Q: The target is a DUF4783 domain-containing protein from Cytophagales, and the binder is an 88-residue miniprotein.

Target sequence: MKTLILIFTLLLYPTQDETMKDIGTAMKAGSSKELIKFCNNTVEIKINGESSNYSRSQAEVILRDFFNKNSPKSFTYIHQGSSPEGLKYTIGRYTHNDGAYRVVMFIKKIGDNYLIDTLNFSQE

Starting binder sequence: MLSPPQQFFLSLSPPEQQFMREVVIDMYRHVFIDGGVKPGEEPSPELAKEFLEIAKDFFKYVGRHKGKDLEFESLEEVLEMARFILSQ

Structure prediction before any mutation:
Amino acid sequence: MKTLILIFTLLLYPTQDETMKDIGTAMKAGSSKELIKFCNNTVEIKINGESSNYSRSQAEVILRDFFNKNSPKSFTYIHQGSSPEGLKYTIGRYTHNDGAYRVVMFIKKIGDNYLIDTLNFSQE
Amino acid sequence: MLSPPQQFFLSLSPPEQQFMREVVIDMYRHVFIDGGVKPGEEPSPELAKEFLEIAKDFFKYVGRHKGKDLEFESLEEVLEMARFILSQ
């Protein structure tokens, strides 16, 4: 009983790889609602050099507007790295009908979750 | 004399210092080399600014993770930090 509960509990916590996959899926779907599930309580979002700190609910509005204006065709990770202390950076390429964005994410482990601290969309 | 961001970097453990160095190198490669800058060439001002803005965001992010609010008065200070990290 206790051993099965522990194993089941461990299977409920997403790995870093599962989190990166789910973020990528949300990006490719253009789903602000799904993406903000992976945001910290306060997330910095920068779009073409314009930056602010947002709550999750504010981030959903900003990201919905971005995805509506730039409907995604694809999203792929290009570079990534991690520290032993739960820091993670990624660089990805986000394509849409009129071009591409470089997407930079800084992600940190908070408790058992990996959450986006900073999300940066820069054209080209 | 060392700036506050440089003192912060030296206070980090060796694995954390290495992580910061690797990220700066990867950002350099992704922004400049993948962006078409050839060995020995200087990047355009626009490309250099893009690199330095991303690097600034990264330094502040690492600072926040360690409870430190790093401040940079200019992109020149960010460049100095990047060079310092790579020199260590």

Where do they meet?

A: The binder's second and third helices lie across the target's strands and an adjoining loop. There the target offers Leu87, Tyr89, Ile91 and Phe106 for packing, along with charged Lys46, Arg102 and Asp117. All structures and outcomes here are computed, and nothing is measured. Each round edits the parent, meaning the best design so far.

Q: What comes of glutamine in place of Glu22 and tryptophan in place of Tyr61 in the binder?

A: The calculation strongly favors the pair, which gives a new parent. On the third helix, Trp61 keeps tyrosine's packing against target Leu87, Phe106, Ile107 and Asp117, but hydrogen-bonds to Asp117 instead of the target backbone. On the second helix, Gln22 grazes target Tyr89, where glutamate has no steady contact. Binder Phe19 gains packing, while binder Arg64 loses its salt bridge to target Asp117. Neither edit can take the credit alone.

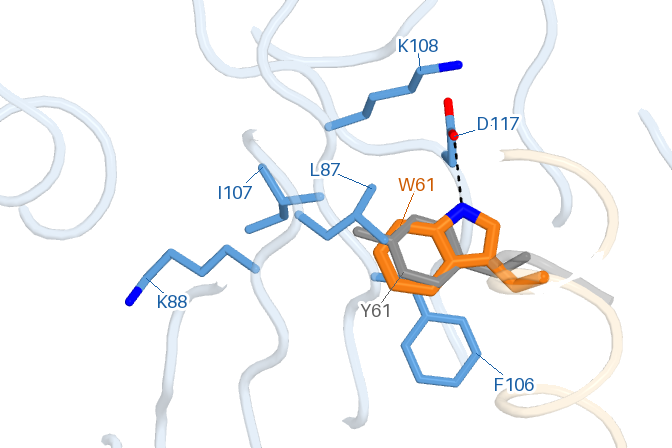
Tryptophan (orange) in place of binder Tyr61 (gray), with target residues including Leu87, Phe106 and Asp117 in blue. Only one of the repeated predictions is pictured each time, with dashes for its possible hydrogen bonds; some don't hold up in repeat predictions, and the text doesn't count them.

Q: And valine in place of Trp61?

A: That is strongly disfavored, so tryptophan stays. Valine still touches target Leu87 and Phe106, but loses Ile107 and Asp117, hydrogen bond included. It is probably too short to span this patch, and its side chain has no hydrogen-bond donor.

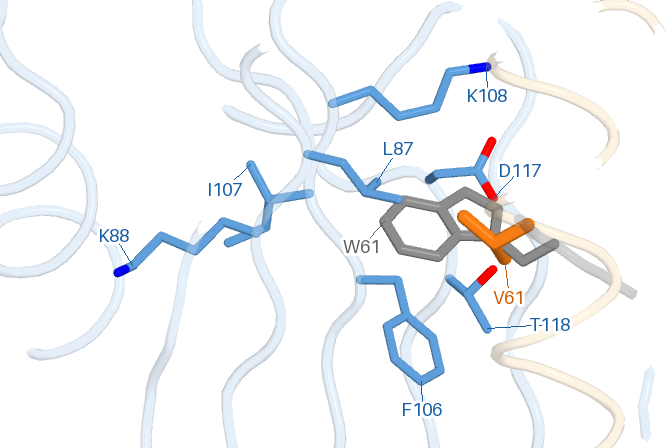
Valine in place of binder Trp61, near target Leu87, Phe106 and Asp117.

Q: How about isoleucine in place of Gln22, with aspartate in place of Glu53?

A: Together they are heavily disfavored. The old side chains brush target Tyr89 and Lys46 respectively, and the new ones make no lasting contact. Binder Asp26 also loses its hydrogen bond to target Tyr89, and binder Phe19 its packing there. These indirect losses may matter, though the two edits cannot be separated.

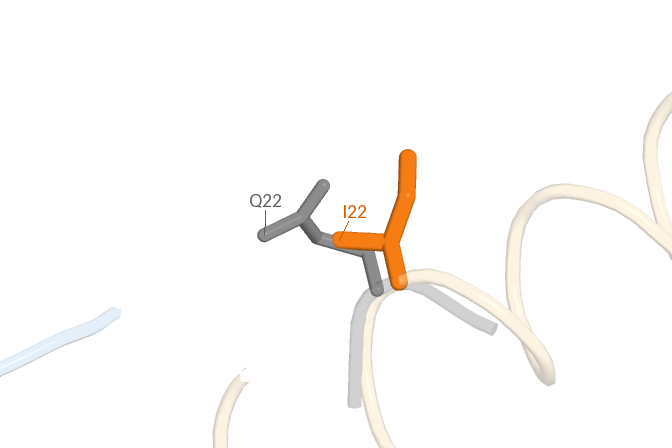
Isoleucine in place of binder Gln22, with no target residue close enough to draw.

Q: What does threonine in place of Asp26 do?

A: The calculation disfavors it by a wide margin. Threonine rests against target His79 and Tyr89 as aspartate does, but lacks the hydrogen bond to Tyr89. That suggests packing alone is insufficient at this second-helix position.

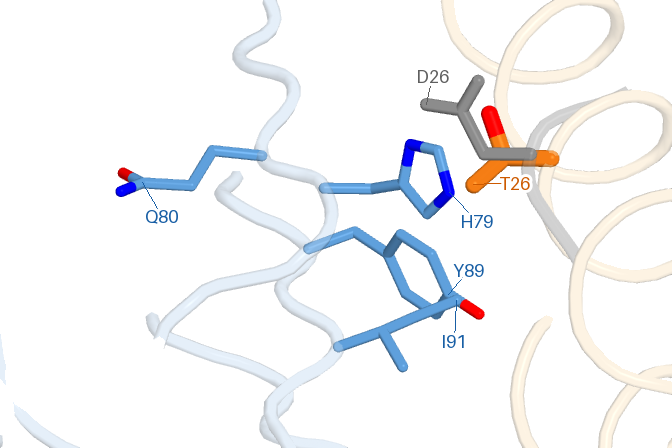
Threonine in place of binder Asp26, beside target His79 and Tyr89.

Q: And glutamate in place of Asp26?

A: It too is strongly disfavored. The charge is unchanged and contact with target His79 survives, but contact with Tyr89 goes. The extra methylene plausibly puts the carboxylate out of position for the hydrogen bond.

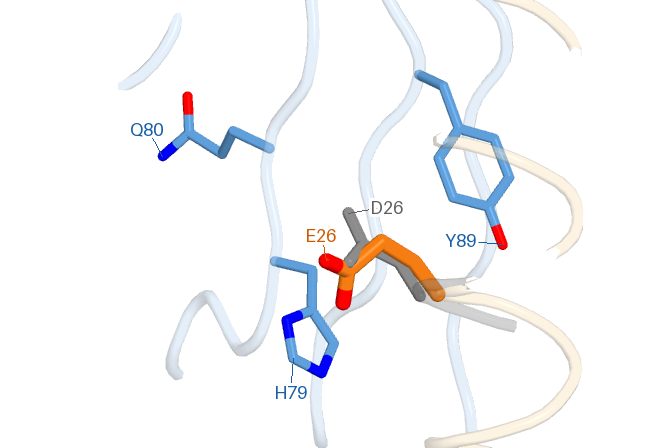
Glutamate in place of binder Asp26, with target His79, Gln80 and Tyr89.

Q: What happens with aspartate in place of Phe19 and glutamine in place of His30?

A: This pair is sharply disfavored. In the parent, Phe19 covers target Gly81 to Ser83 and Leu87 to Tyr89, while His30 lies against target Ile78, His79, Ile91 and Arg102. The variant cannot be placed reliably, so its contacts are unknown. Burying a charge where the phenyl ring sits could be costly, but either edit may contribute.

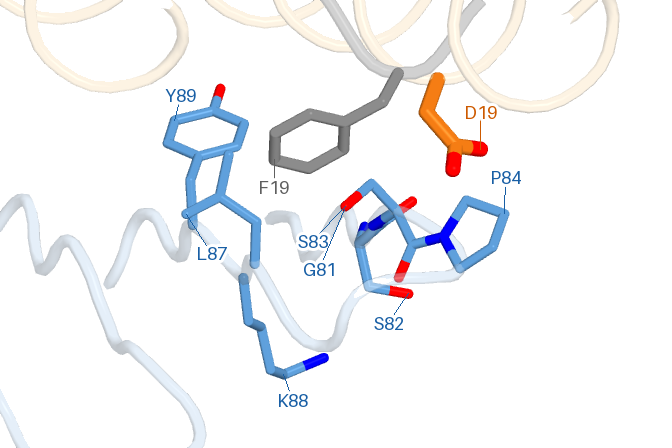
Aspartate in place of binder Phe19, with target Ser82, Leu87 and Tyr89.

Q: What about isoleucine in place of Phe19, plus leucine in place of Asp57?

A: Again the calculation strongly disfavors the result. The edits remove both the broad ring at 19 and the carboxylate that pairs with target Lys46. No trustworthy arrangement of the complex emerges, so there are no new contacts to explain the outcome.

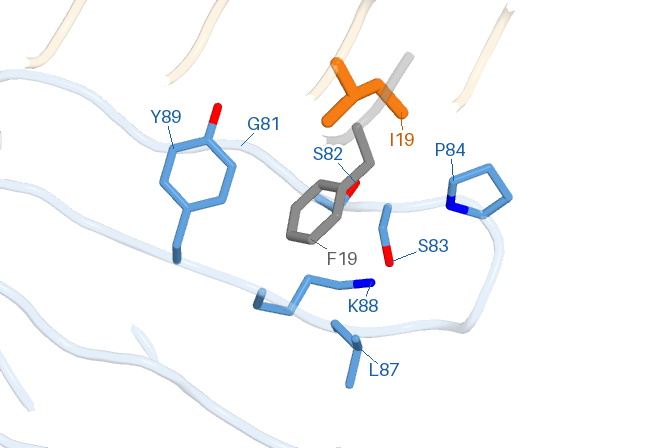
Isoleucine in place of binder Phe19, with target Ser83, Leu87 and Tyr89.

Q: And valine in place of Phe19, with methionine in place of Phe58?

A: These are also heavily disfavored. Of phenylalanine's target partners, Val19 retains only Ser83 and Tyr89. Met58 meets target Phe106, as Phe58 does. The shrunken footprint at 19 is a plausible cause, though this round does not isolate it.

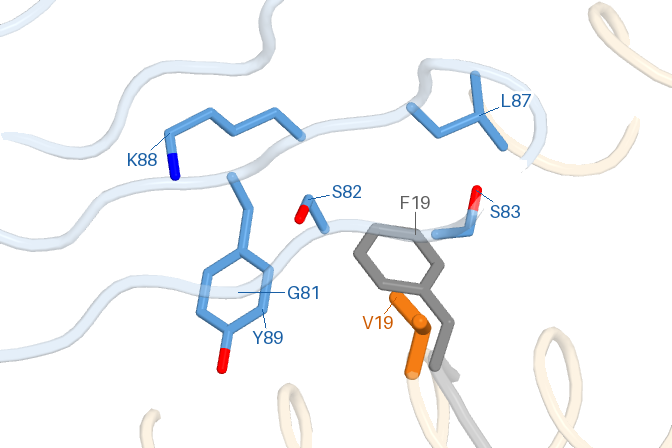
Valine in place of binder Phe19, near target Ser83, Leu87 and Tyr89.

Q: How does asparagine in place of Asp26 fare?

A: It is disfavored, though less than threonine or glutamate. The neutral amide leaves target Tyr89 and hydrogen-bonds to target His79, which may partly make up for the lost bond.

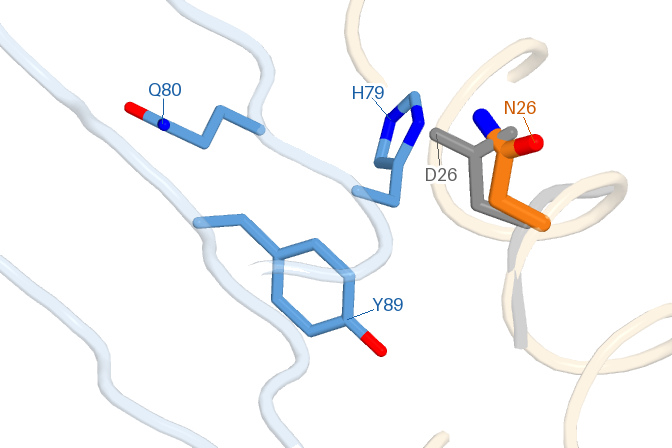
Asparagine in place of binder Asp26, beside target His79 and Tyr89.

Q: What does methionine in place of Phe58 do by itself?

A: The calculation disfavors it. Contact with target Phe106 persists, but a flexible chain may fit that ring less well than another ring does, and binder Phe19 slips off target Gly81. The setback is smaller than with Val19 included, suggesting that valine carries its own cost.

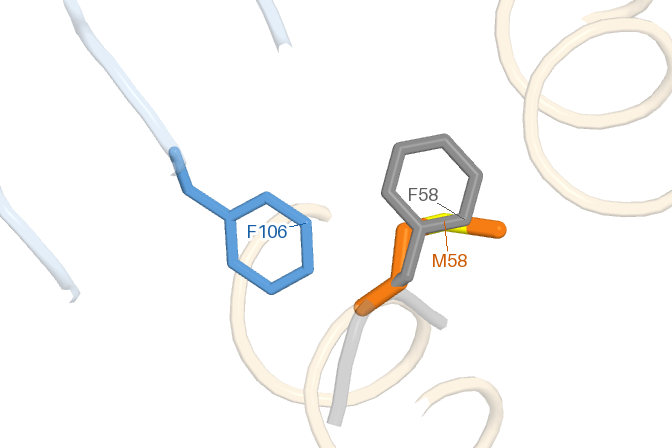
Methionine in place of binder Phe58, next to target Phe106.

Q: And phenylalanine in place of Asp26?

A: This is strongly disfavored, and the parent keeps aspartate. The ring touches target His79 but loses Tyr89. Every replacement at 26 gives up the hydrogen bond to that tyrosine, which points to the bond as the feature that counts.

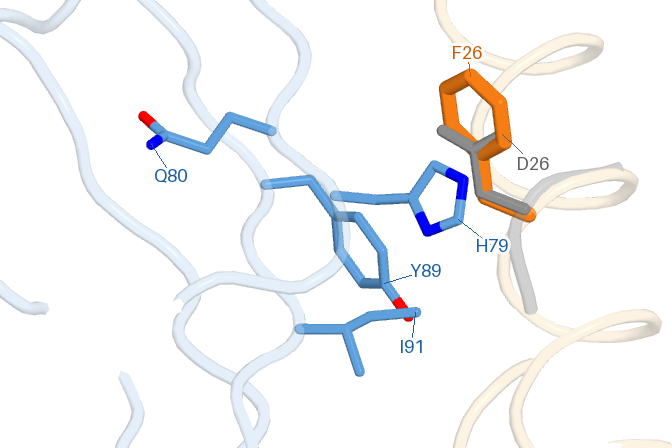
Phenylalanine in place of binder Asp26, with target His79, Tyr89 and Ile91.

Q: What follows from tyrosine in place of Phe19 and valine in place of His65?

A: The combination is disfavored by a large margin. Tyr19 keeps target Ser82, Ser83 and Leu87 but loses Gly81, Lys88 and Tyr89. Val65 retains histidine's contacts with target Leu87 and Lys108. The added hydroxyl may shift the ring at 19, although valine could share the blame.

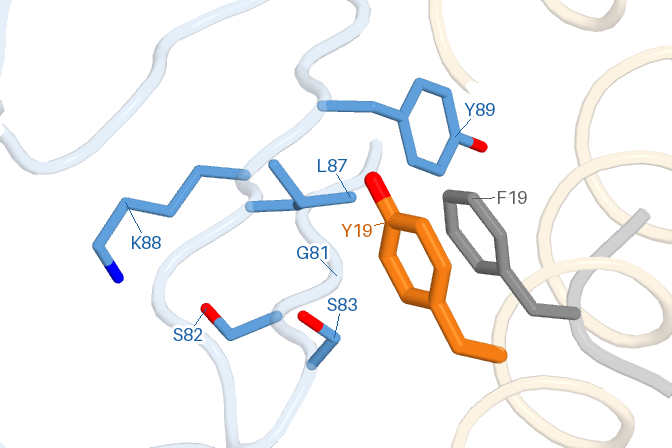
Tyrosine in place of binder Phe19, near target Ser82, Ser83 and Leu87.

Q: What about serine in place of His30?

A: Serine is strongly favored by the calculation and joins the parent. It gives up histidine's contacts with target Ile78 and His79 but still touches Ile91. It also keeps a side-chain hydrogen bond to target Arg102 and adds one involving the backbone. A small polar residue may let the arginine settle closer to the second helix, so touching more residues is not always better.

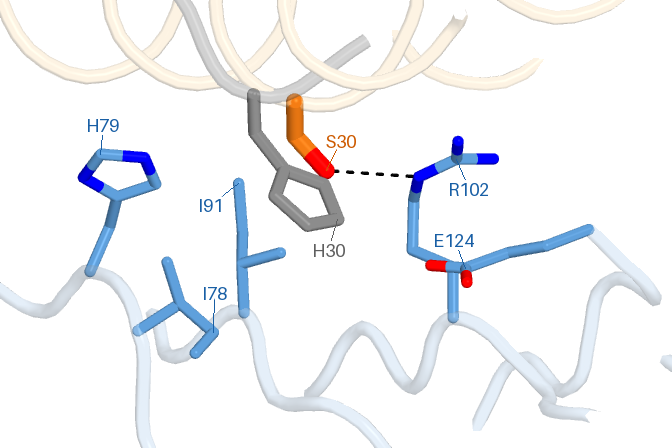
Serine in place of binder His30, with target His79, Ile91 and Arg102.

Q: And asparagine in place of His65?

A: The calculation is indifferent, so histidine stays. Both residues lie against target Leu87 and Lys108. Asparagine adds a hydrogen bond to that lysine without evident benefit, perhaps because water serves the lysine equally well.

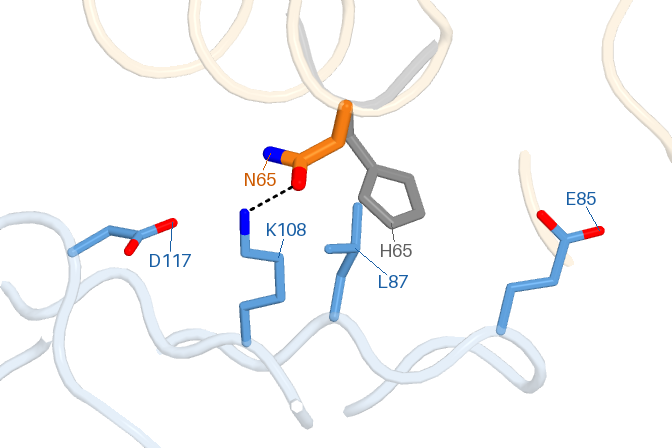
Asparagine in place of binder His65, beside target Leu87 and Lys108.

Q: How does aspartate in place of Val31 turn out?

A: It is disfavored. Aspartate keeps valine's contact with target Arg102 and adds a salt bridge to it. Elsewhere, however, binder Met27 leaves target Phe106, binder His65 leaves target Lys108, and binder Lys66 loses its salt bridge to target Glu85. Those losses, or the cost of stripping water from a carboxylate, may outweigh the new pairing.

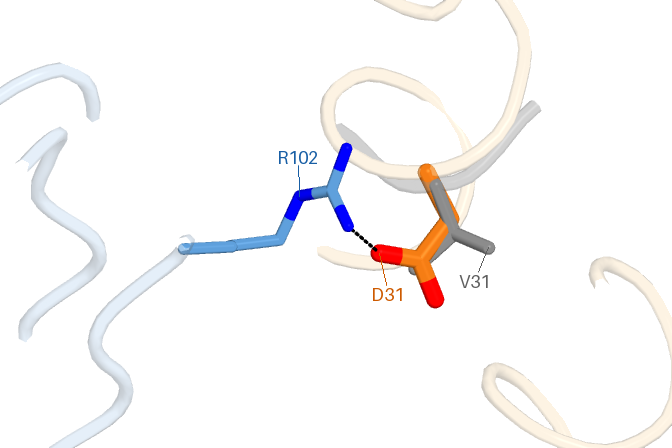
Aspartate in place of binder Val31, next to target Arg102.

Q: What about phenylalanine in place of Val23?

A: The calculation favors it, and it is carried forward. Valine touches only target Tyr89, whereas phenylalanine reaches Phe106 too. Binder positions 22 and 23 gain backbone hydrogen bonds with target Tyr89, and binder Met27 moves from target Phe106 to Ile91, which binder Ser30 no longer touches. The larger ring plausibly fills space between the target's aromatic side chains.

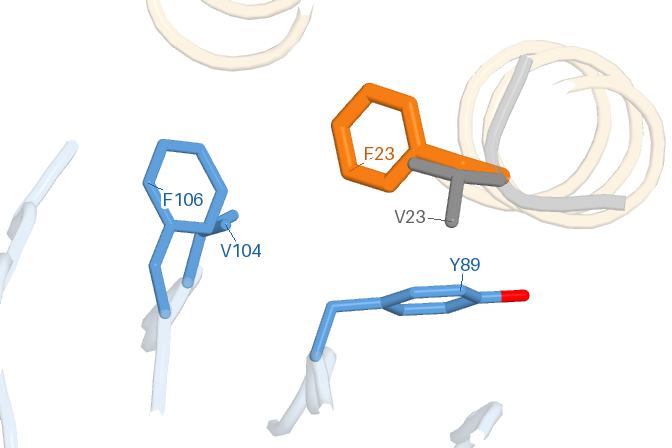
Phenylalanine in place of binder Val23, with target Tyr89, Val104 and Phe106.

Q: And isoleucine in place of Val31?

A: It is neither favored nor disfavored, and valine remains. Either side chain leans on target Arg102, so the extra carbon seems tolerated. Binder Met27 picks up target Val104, to no clear advantage.

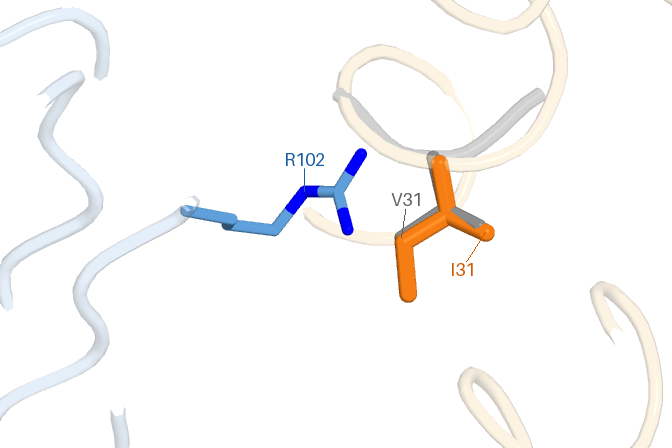
Isoleucine in place of binder Val31, beside target Arg102.

Q: What does lysine in place of Asp57 do?

A: It comes out about level with the parent, which is kept. Aspartate forms a salt bridge with target Lys46. Lysine instead pairs with target Glu44 and hydrogen-bonds to Ser51, while sitting near the like charge of Lys46, which now pairs with binder Glu53. Both residues touch target Phe106. With opposite target charges nearby, the gains and losses may cancel.

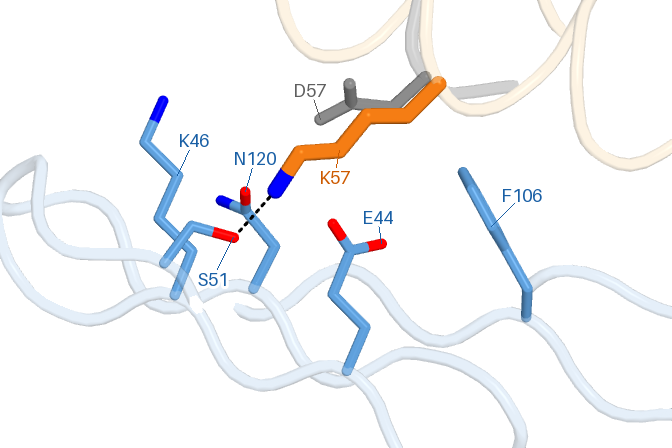
Lysine in place of binder Asp57, with target Glu44, Lys46 and Ser51.

Q: Which design ranks highest overall?

A: It is the one carrying Gln22, Phe23, Ser30 and Trp61. The calculation strongly favors it over the start, and its interface is predicted with confidence.

Its sequence: MLSPPQQFFLSLSPPEQQFMRQFVIDMYRSVFIDGGVKPGEEPSPELAKEFLEIAKDFFKWVGRHKGKDLEFESLEEVLEMARFILSQ

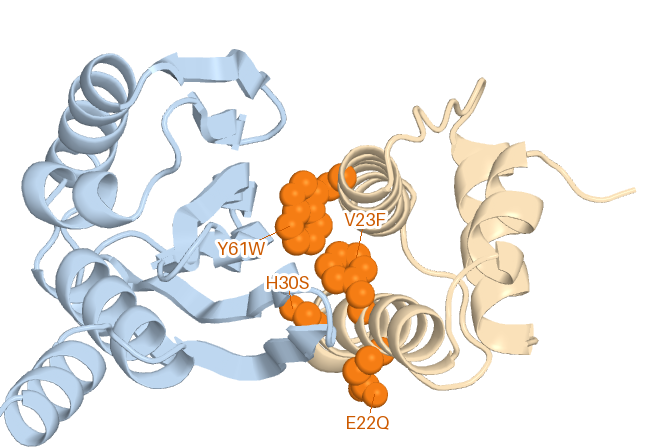
The whole final complex, with the target pale blue, the binder pale orange and side chains that differ from the start as orange spheres.

Q: What does this target want from a binder?

A: The predictions favor aromatic side chains over its strands. Binder Phe19 covers the target stretch around Ser82 and Leu87, binder Phe23 and Phe58 meet target Tyr89 and Phe106, and binder Trp61 spans from target Leu87 to a hydrogen bond with Asp117. They also favor short polar residues at two sites: binder Asp26 bonding to target Tyr89, and binder Ser30 bonding to target Arg102.

There is modelled latitude in the binder for valine or isoleucine at 31, aspartate or lysine at 57, and histidine or asparagine at 65. The predictions argue against shrinking Trp61 to valine, replacing Asp26 even with a close relative, or putting methionine at 58. Phe19 also looks worth keeping, though its replacements all come paired with other edits. Aspartate at 31 is disfavored despite its salt bridge, so a new charge pair needs weighing against the contacts lost around it.